Designing an antibody Fv against a nucleotidyl transferase domain protein

The surface this antibody covers is a hydrophobic patch of helix and strand residues, bordered by charged side chains and the N-terminal loop. It belongs to a polymerase nucleotidyl transferase domain-containing protein from Desulfoferula mesophilus. All structures and binding outcomes here are computed, not measured.

Target: MLESHQVVRASVFGSLARGEESPESDVDLLVDFGPNRKSLFDLQDLQDDLERVLARKVDLVLFNSIKPRLKPKILAEQIPVL

Starting Fv: VH: QVQLVQSGAEVKKPGSSVKVSCKASGGSIKSHHVSWVRQAPGQGLEWMGWILSILRIRNYAQKFQGRVIITADESSNTAYMELNSLKSEDTAVYYCAKDNFDLLLFLRTGEEDDREIWGQGTMVTVSS VL: DIVLTQTPLSLPVSLGDQASISCRSSQSLVDSKGNNQLHWYLQKPGQSPKLLIYKASNRASGVPDRFSGSGSGTDFTLKISRVEAEDLGVYFCSQDIDRLEITFGAGTKLELK

Numbering runs sequentially along each chain, not by an antibody scheme. Initially, heavy-chain CDR-H2 and CDR-H3 cover the patch, while the light chain meets the helix carrying target D49, R52 and V53. Each step mutates the best design so far, and only improvements are carried forward.

1. Adding light-chain R99->Y should make binding no different. Both side chains rest against target V53 from CDR-L3, which suggests that this contact needs nonpolar surface more than charge.

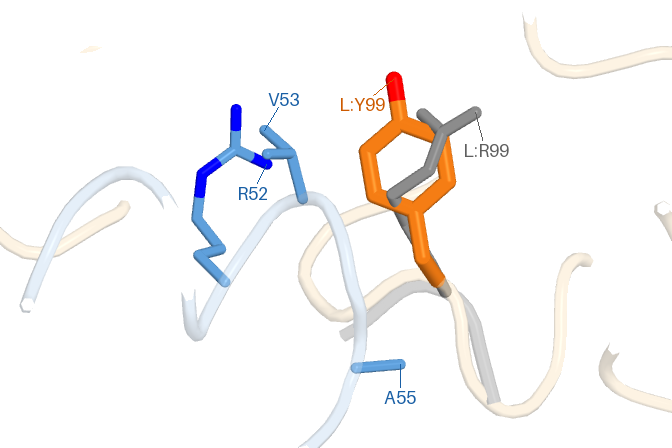
Light-chain R99->Y near target R52, V53 and A55, with the old side chain gray, the new one orange and target residues blue. Each close-up shows one of several predicted models, with close polar atoms joined by dashes; the description keeps to bonds found in a majority of the models.

2. Set against the best design so far, the heavy-chain R56->Y variant is indistinguishable in predicted binding. This CDR-H2 arginine hydrogen-bonds to the target L16 backbone and touches target E21. Tyrosine lies against target I79 instead, apparently an even trade.

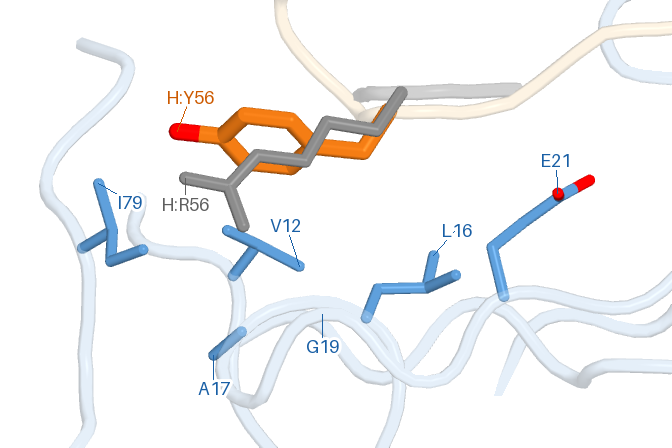
Heavy-chain R56->Y near target L16, E21 and I79.

3. According to the prediction, heavy-chain W50->Y + T109->S binds much like the best design so far. In CDR-H2, the smaller ring only grazes target L54, where tryptophan packed, while serine in CDR-H3 stays as peripheral as threonine. Heavy-chain I57 loses target L16, but new contacts, including heavy-chain E112 with target L2, may compensate.

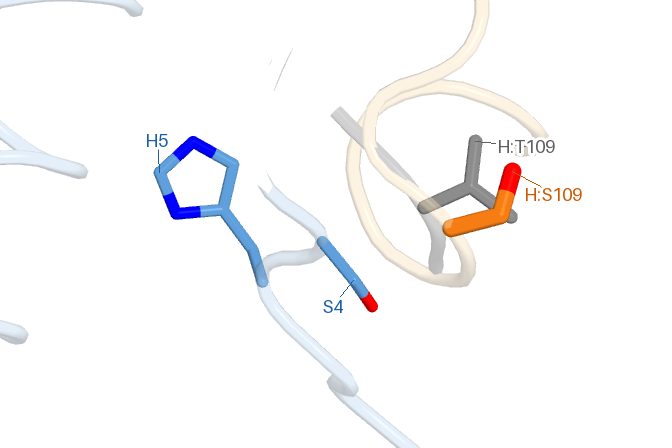
Heavy-chain T109->S beside target S4 and H5.

4. With heavy-chain L107->M, the modeled complex holds as before. Methionine loses target L50 but keeps this CDR-H3 position's backbone hydrogen bonds to target Q6 and V7 and its packing with target V7 and L82. Those retained contacts may matter more.

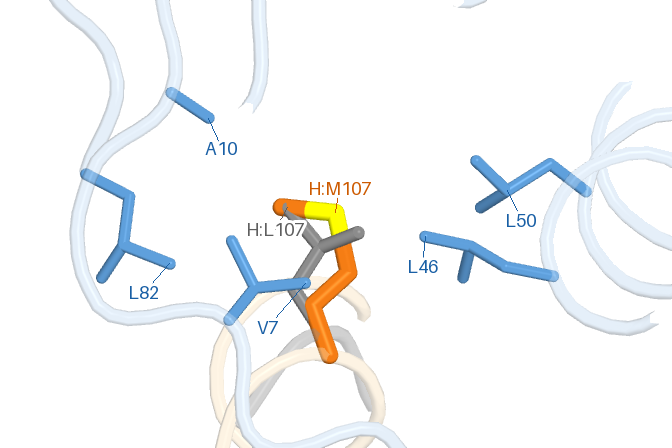
Heavy-chain L107->M among target V7, L50 and L82.

5. When heavy-chain R108->G is modeled, the complex is stabilized, and the mutation is carried forward. Arginine pairs its backbone with target Q6 and leans on target L82, whereas glycine only brushes target S4, Q6 and V7. The contacts do not explain the gain, though glycine's flexibility might relieve strain in CDR-H3.

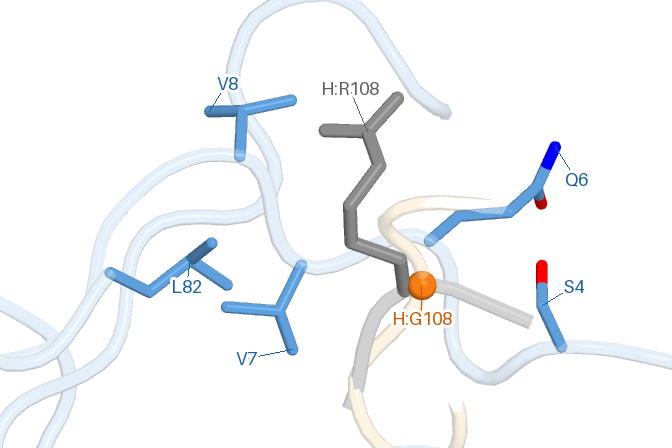
Heavy-chain R108->G near target S4, Q6, V7 and L82.

6. If heavy-chain I54->A + L107->F is made, binding is likely to be poorer. Alanine in CDR-H2 gives up most of isoleucine's contact with target V81. Phenylalanine keeps the backbone bonds and additionally reaches target A10 and L50. Lost packing at one site or crowding at the other could be responsible.

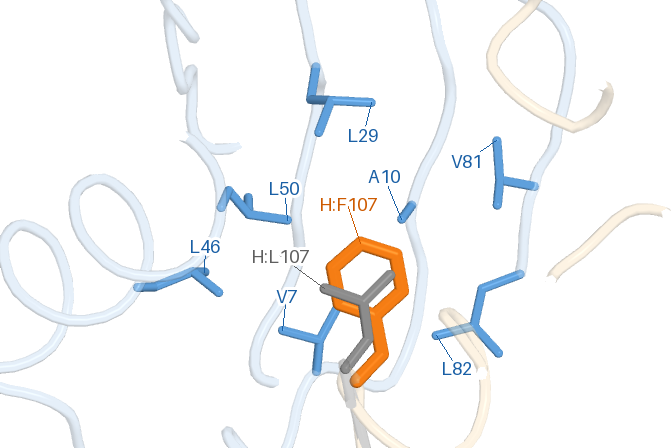
Heavy-chain L107->F among target V7, A10, L50 and L82.

7. Adding heavy-chain R56->K + T109->K should leave binding about the same. The first lysine drops the hydrogen bond to target L16, and heavy-chain position 109 has no lasting target contact before or after. As in step 2, that bond looks dispensable.

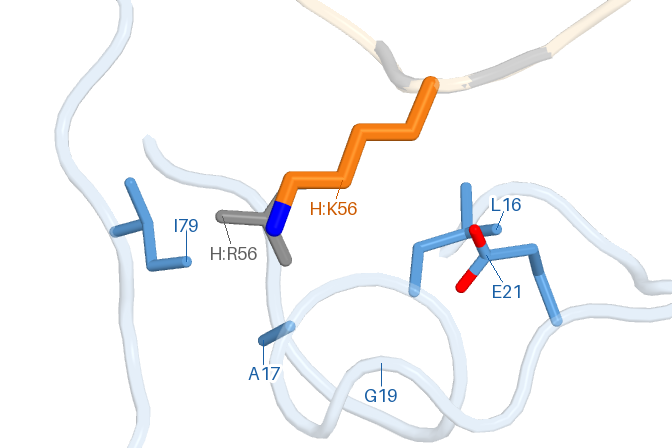
Heavy-chain R56->K near target L16, E21 and I79.

8. The light-chain I97->K variant, compared with the best design so far, comes out level in computed binding. Neither residue engages the target consistently from this CDR-L3 position, so the new charge probably has little to act on.

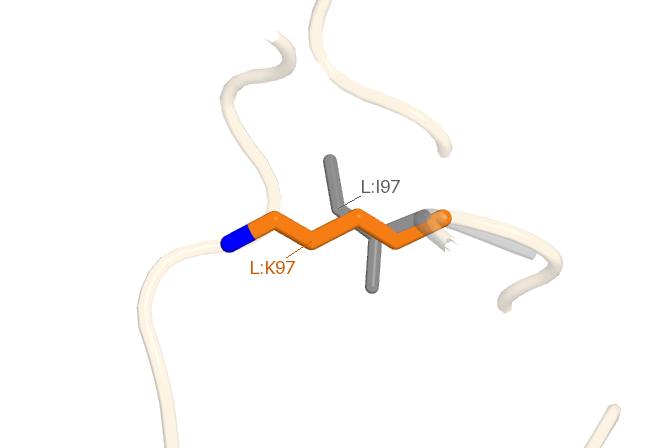
Light-chain I97->K, with no target residue near enough to draw.

9. The prediction has light-chain Q37->F binding no differently from the best design so far. Unlike glutamine, the ring settles against target R52, but its CDR-L1 neighbor, light-chain D31, loses contact with that arginine. One interaction seems simply to replace another.

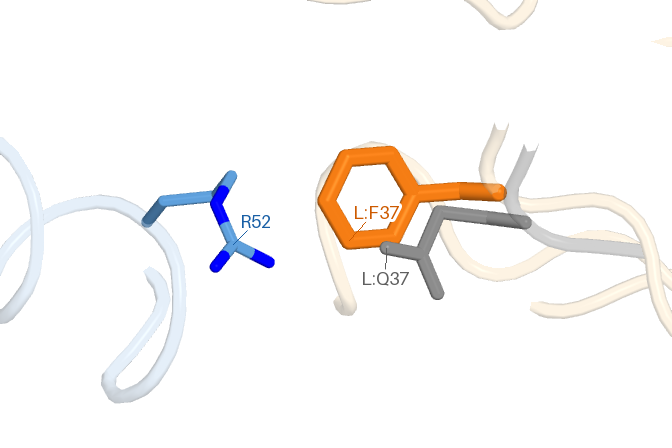
Light-chain Q37->F beside target R52.

10. Owing to heavy-chain L104->F + light-chain K33->Q, the modeled complex weakens greatly. Phenylalanine in CDR-H3 keeps target L82 and adds target V81. In CDR-L1, lysine's salt bridges to target D45 and D49 give way to a hydrogen bond with D49 and contact with target R52. Losing the charge pairing is a plausible cause, but the bulkier ring may contribute.

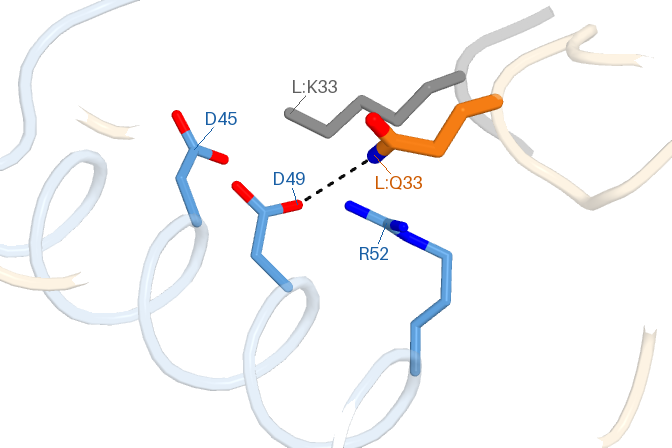
Light-chain K33->Q facing target D45, D49 and R52.

11. When heavy-chain L55->F + L104->W is modeled, the complex is destabilized. Phenylalanine in CDR-H2 extends beyond target L54 to target V12, V27, L29 and V81. Tryptophan keeps target L82 and hydrogen-bonds to the target V81 backbone. The added contacts do not account for the loss; perhaps the large rings fit only with strain.

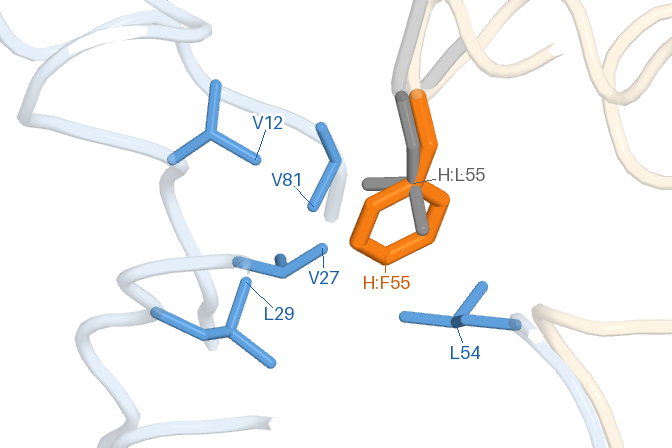
Heavy-chain L55->F among target V12, V27, L29, L54 and V81.

12. If heavy-chain T109->P is made, binding is likely to be comparable. Threonine has no persistent partner, and proline merely skims target S4 and V7. Next to heavy-chain G108, the loop apparently tolerates a rigid residue.

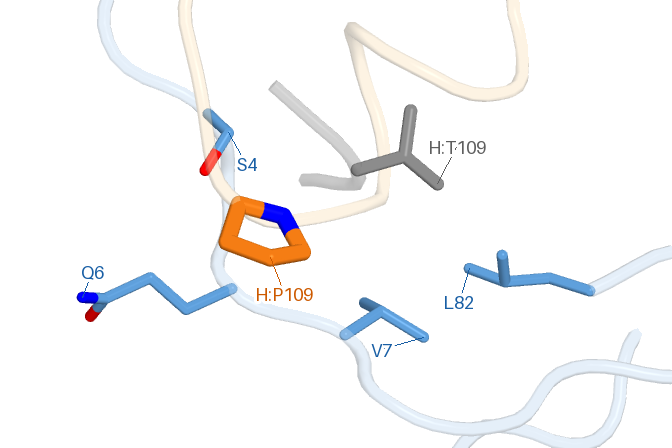
Heavy-chain T109->P near target S4, Q6 and V7.

13. Adding heavy-chain R58->E + light-chain S32->K should make binding weaker. Glutamate in CDR-H2 keeps the backbone hydrogen bond to target R56, while the CDR-L1 mutation swaps a glancing contact with target R52 for one with target D48. Light-chain I97 gains a backbone hydrogen bond to target R52. These contacts offer no clear cause, though either new charge could be unfavorable.

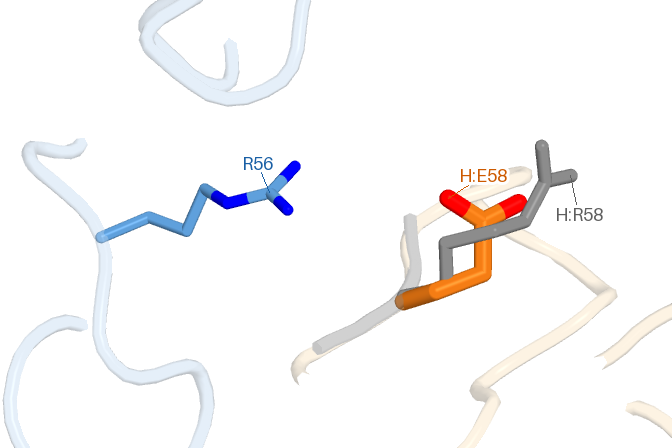
Heavy-chain R58->E beside target R56.

14. Set against the best design so far, heavy-chain L103->G + light-chain D31->E is far inferior in predicted binding. Glutamate still meets target R52, and the leucine that is removed only grazed target L50, yet the binder shifts. Heavy-chain L104 leaves target L82 and pairs its backbone with target L2, while heavy-chain F106 loses target H5 and D49. The leucine may help shape CDR-H3, although neither mutation is tested alone.

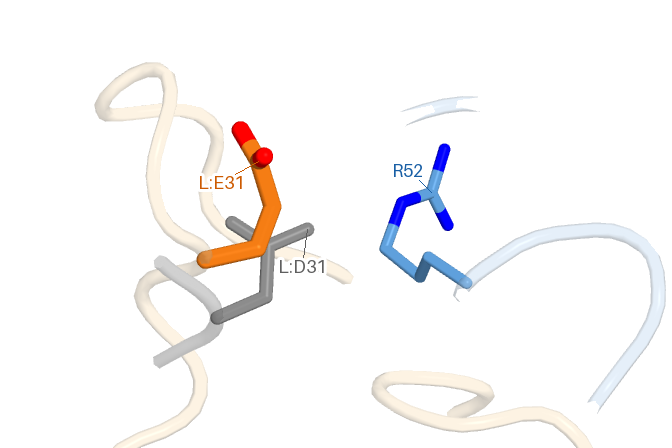
Light-chain D31->E beside target R52.

15. According to the prediction, heavy-chain G108->R + T109->G binds better than the best design so far, and both mutations are kept. The restored arginine again rests on target L82, and the new glycine lightly touches target M1 and S4. This undoes step 5, leaving heavy-chain T109->G as the only difference from the start. A reasonable inference is that CDR-H3 benefits from glycine at either position, and this arrangement also preserves the arginine's packing.

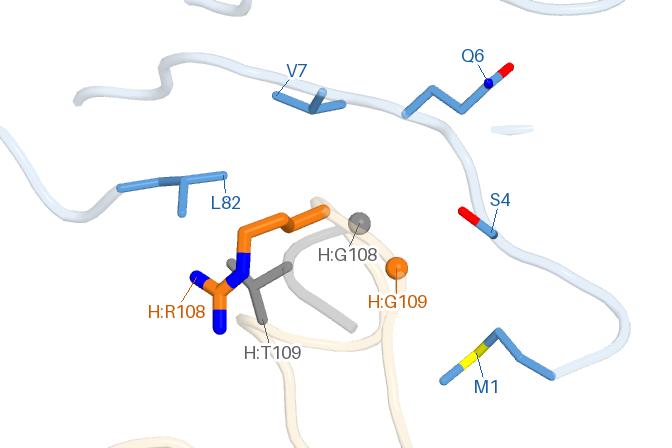
Heavy-chain G108->R + T109->G near target M1, S4, Q6 and L82.

16. Owing to heavy-chain L55->V + F106->L, the modeled complex strengthens, and the pair is kept. Valine contacts target V12 where leucine met target L54. The new CDR-H3 leucine gives up target L50, retains target H5 and D49, and pairs its backbone with H5. Heavy-chain R56 also gains target A17 and I79, and heavy-chain L104 gains target V81. Smaller side chains may let both loops seat better, but the credit belongs to the pair.

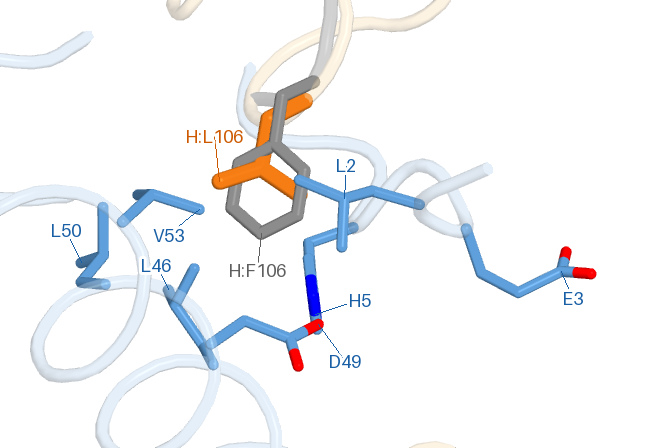
Heavy-chain F106->L near target H5, D49 and L50.

The best design overall comes from step 16 and carries heavy-chain L55->V + F106->L + T109->G. It is predicted to bind far better than the start, with a confidently modeled interface.

Final Fv: VH: QVQLVQSGAEVKKPGSSVKVSCKASGGSIKSHHVSWVRQAPGQGLEWMGWILSIVRIRNYAQKFQGRVIITADESSNTAYMELNSLKSEDTAVYYCAKDNFDLLLLLRGGEEDDREIWGQGTMVTVSS VL: DIVLTQTPLSLPVSLGDQASISCRSSQSLVDSKGNNQLHWYLQKPGQSPKLLIYKASNRASGVPDRFSGSGSGTDFTLKISRVEAEDLGVYFCSQDIDRLEITFGAGTKLELK

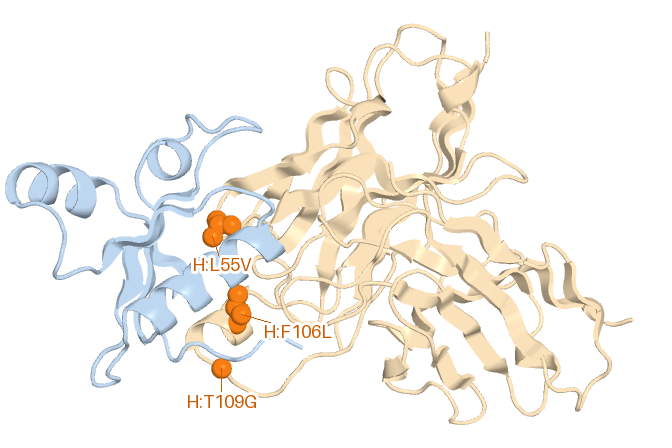
The final complex, with the target pale blue, the binder pale orange and side chains that differ from the start as orange spheres.

Against this target, the predictions favor a mostly aliphatic center of moderate size: heavy-chain I54, V55 and I57 against target V81, V12, V27 and L54, and heavy-chain L104 and L107 around target L82. Heavy-chain F101 covers target V53. CDR-H3 also grips the target's N-terminal loop through backbone hydrogen bonds from heavy-chain positions 106 to 109, and does best with R108 followed by glycine.

At the rim, they favor complementary charges: light-chain K33 with target D49, light-chain D31 with target R52, and heavy-chain R58 with target E21, a salt bridge seen in the final model. Heavy-chain position 56 and light-chain positions 37, 97 and 99 tolerate the replacements tried.

The cautions all come from paired mutations, so individual blame is uncertain. The predictions lean against putting aromatics at heavy-chain 55, 104 or 107, trimming heavy-chain I54 or L103, and disturbing the rim charges. On this surface they appear to reward a comfortable loop fit over added bulk.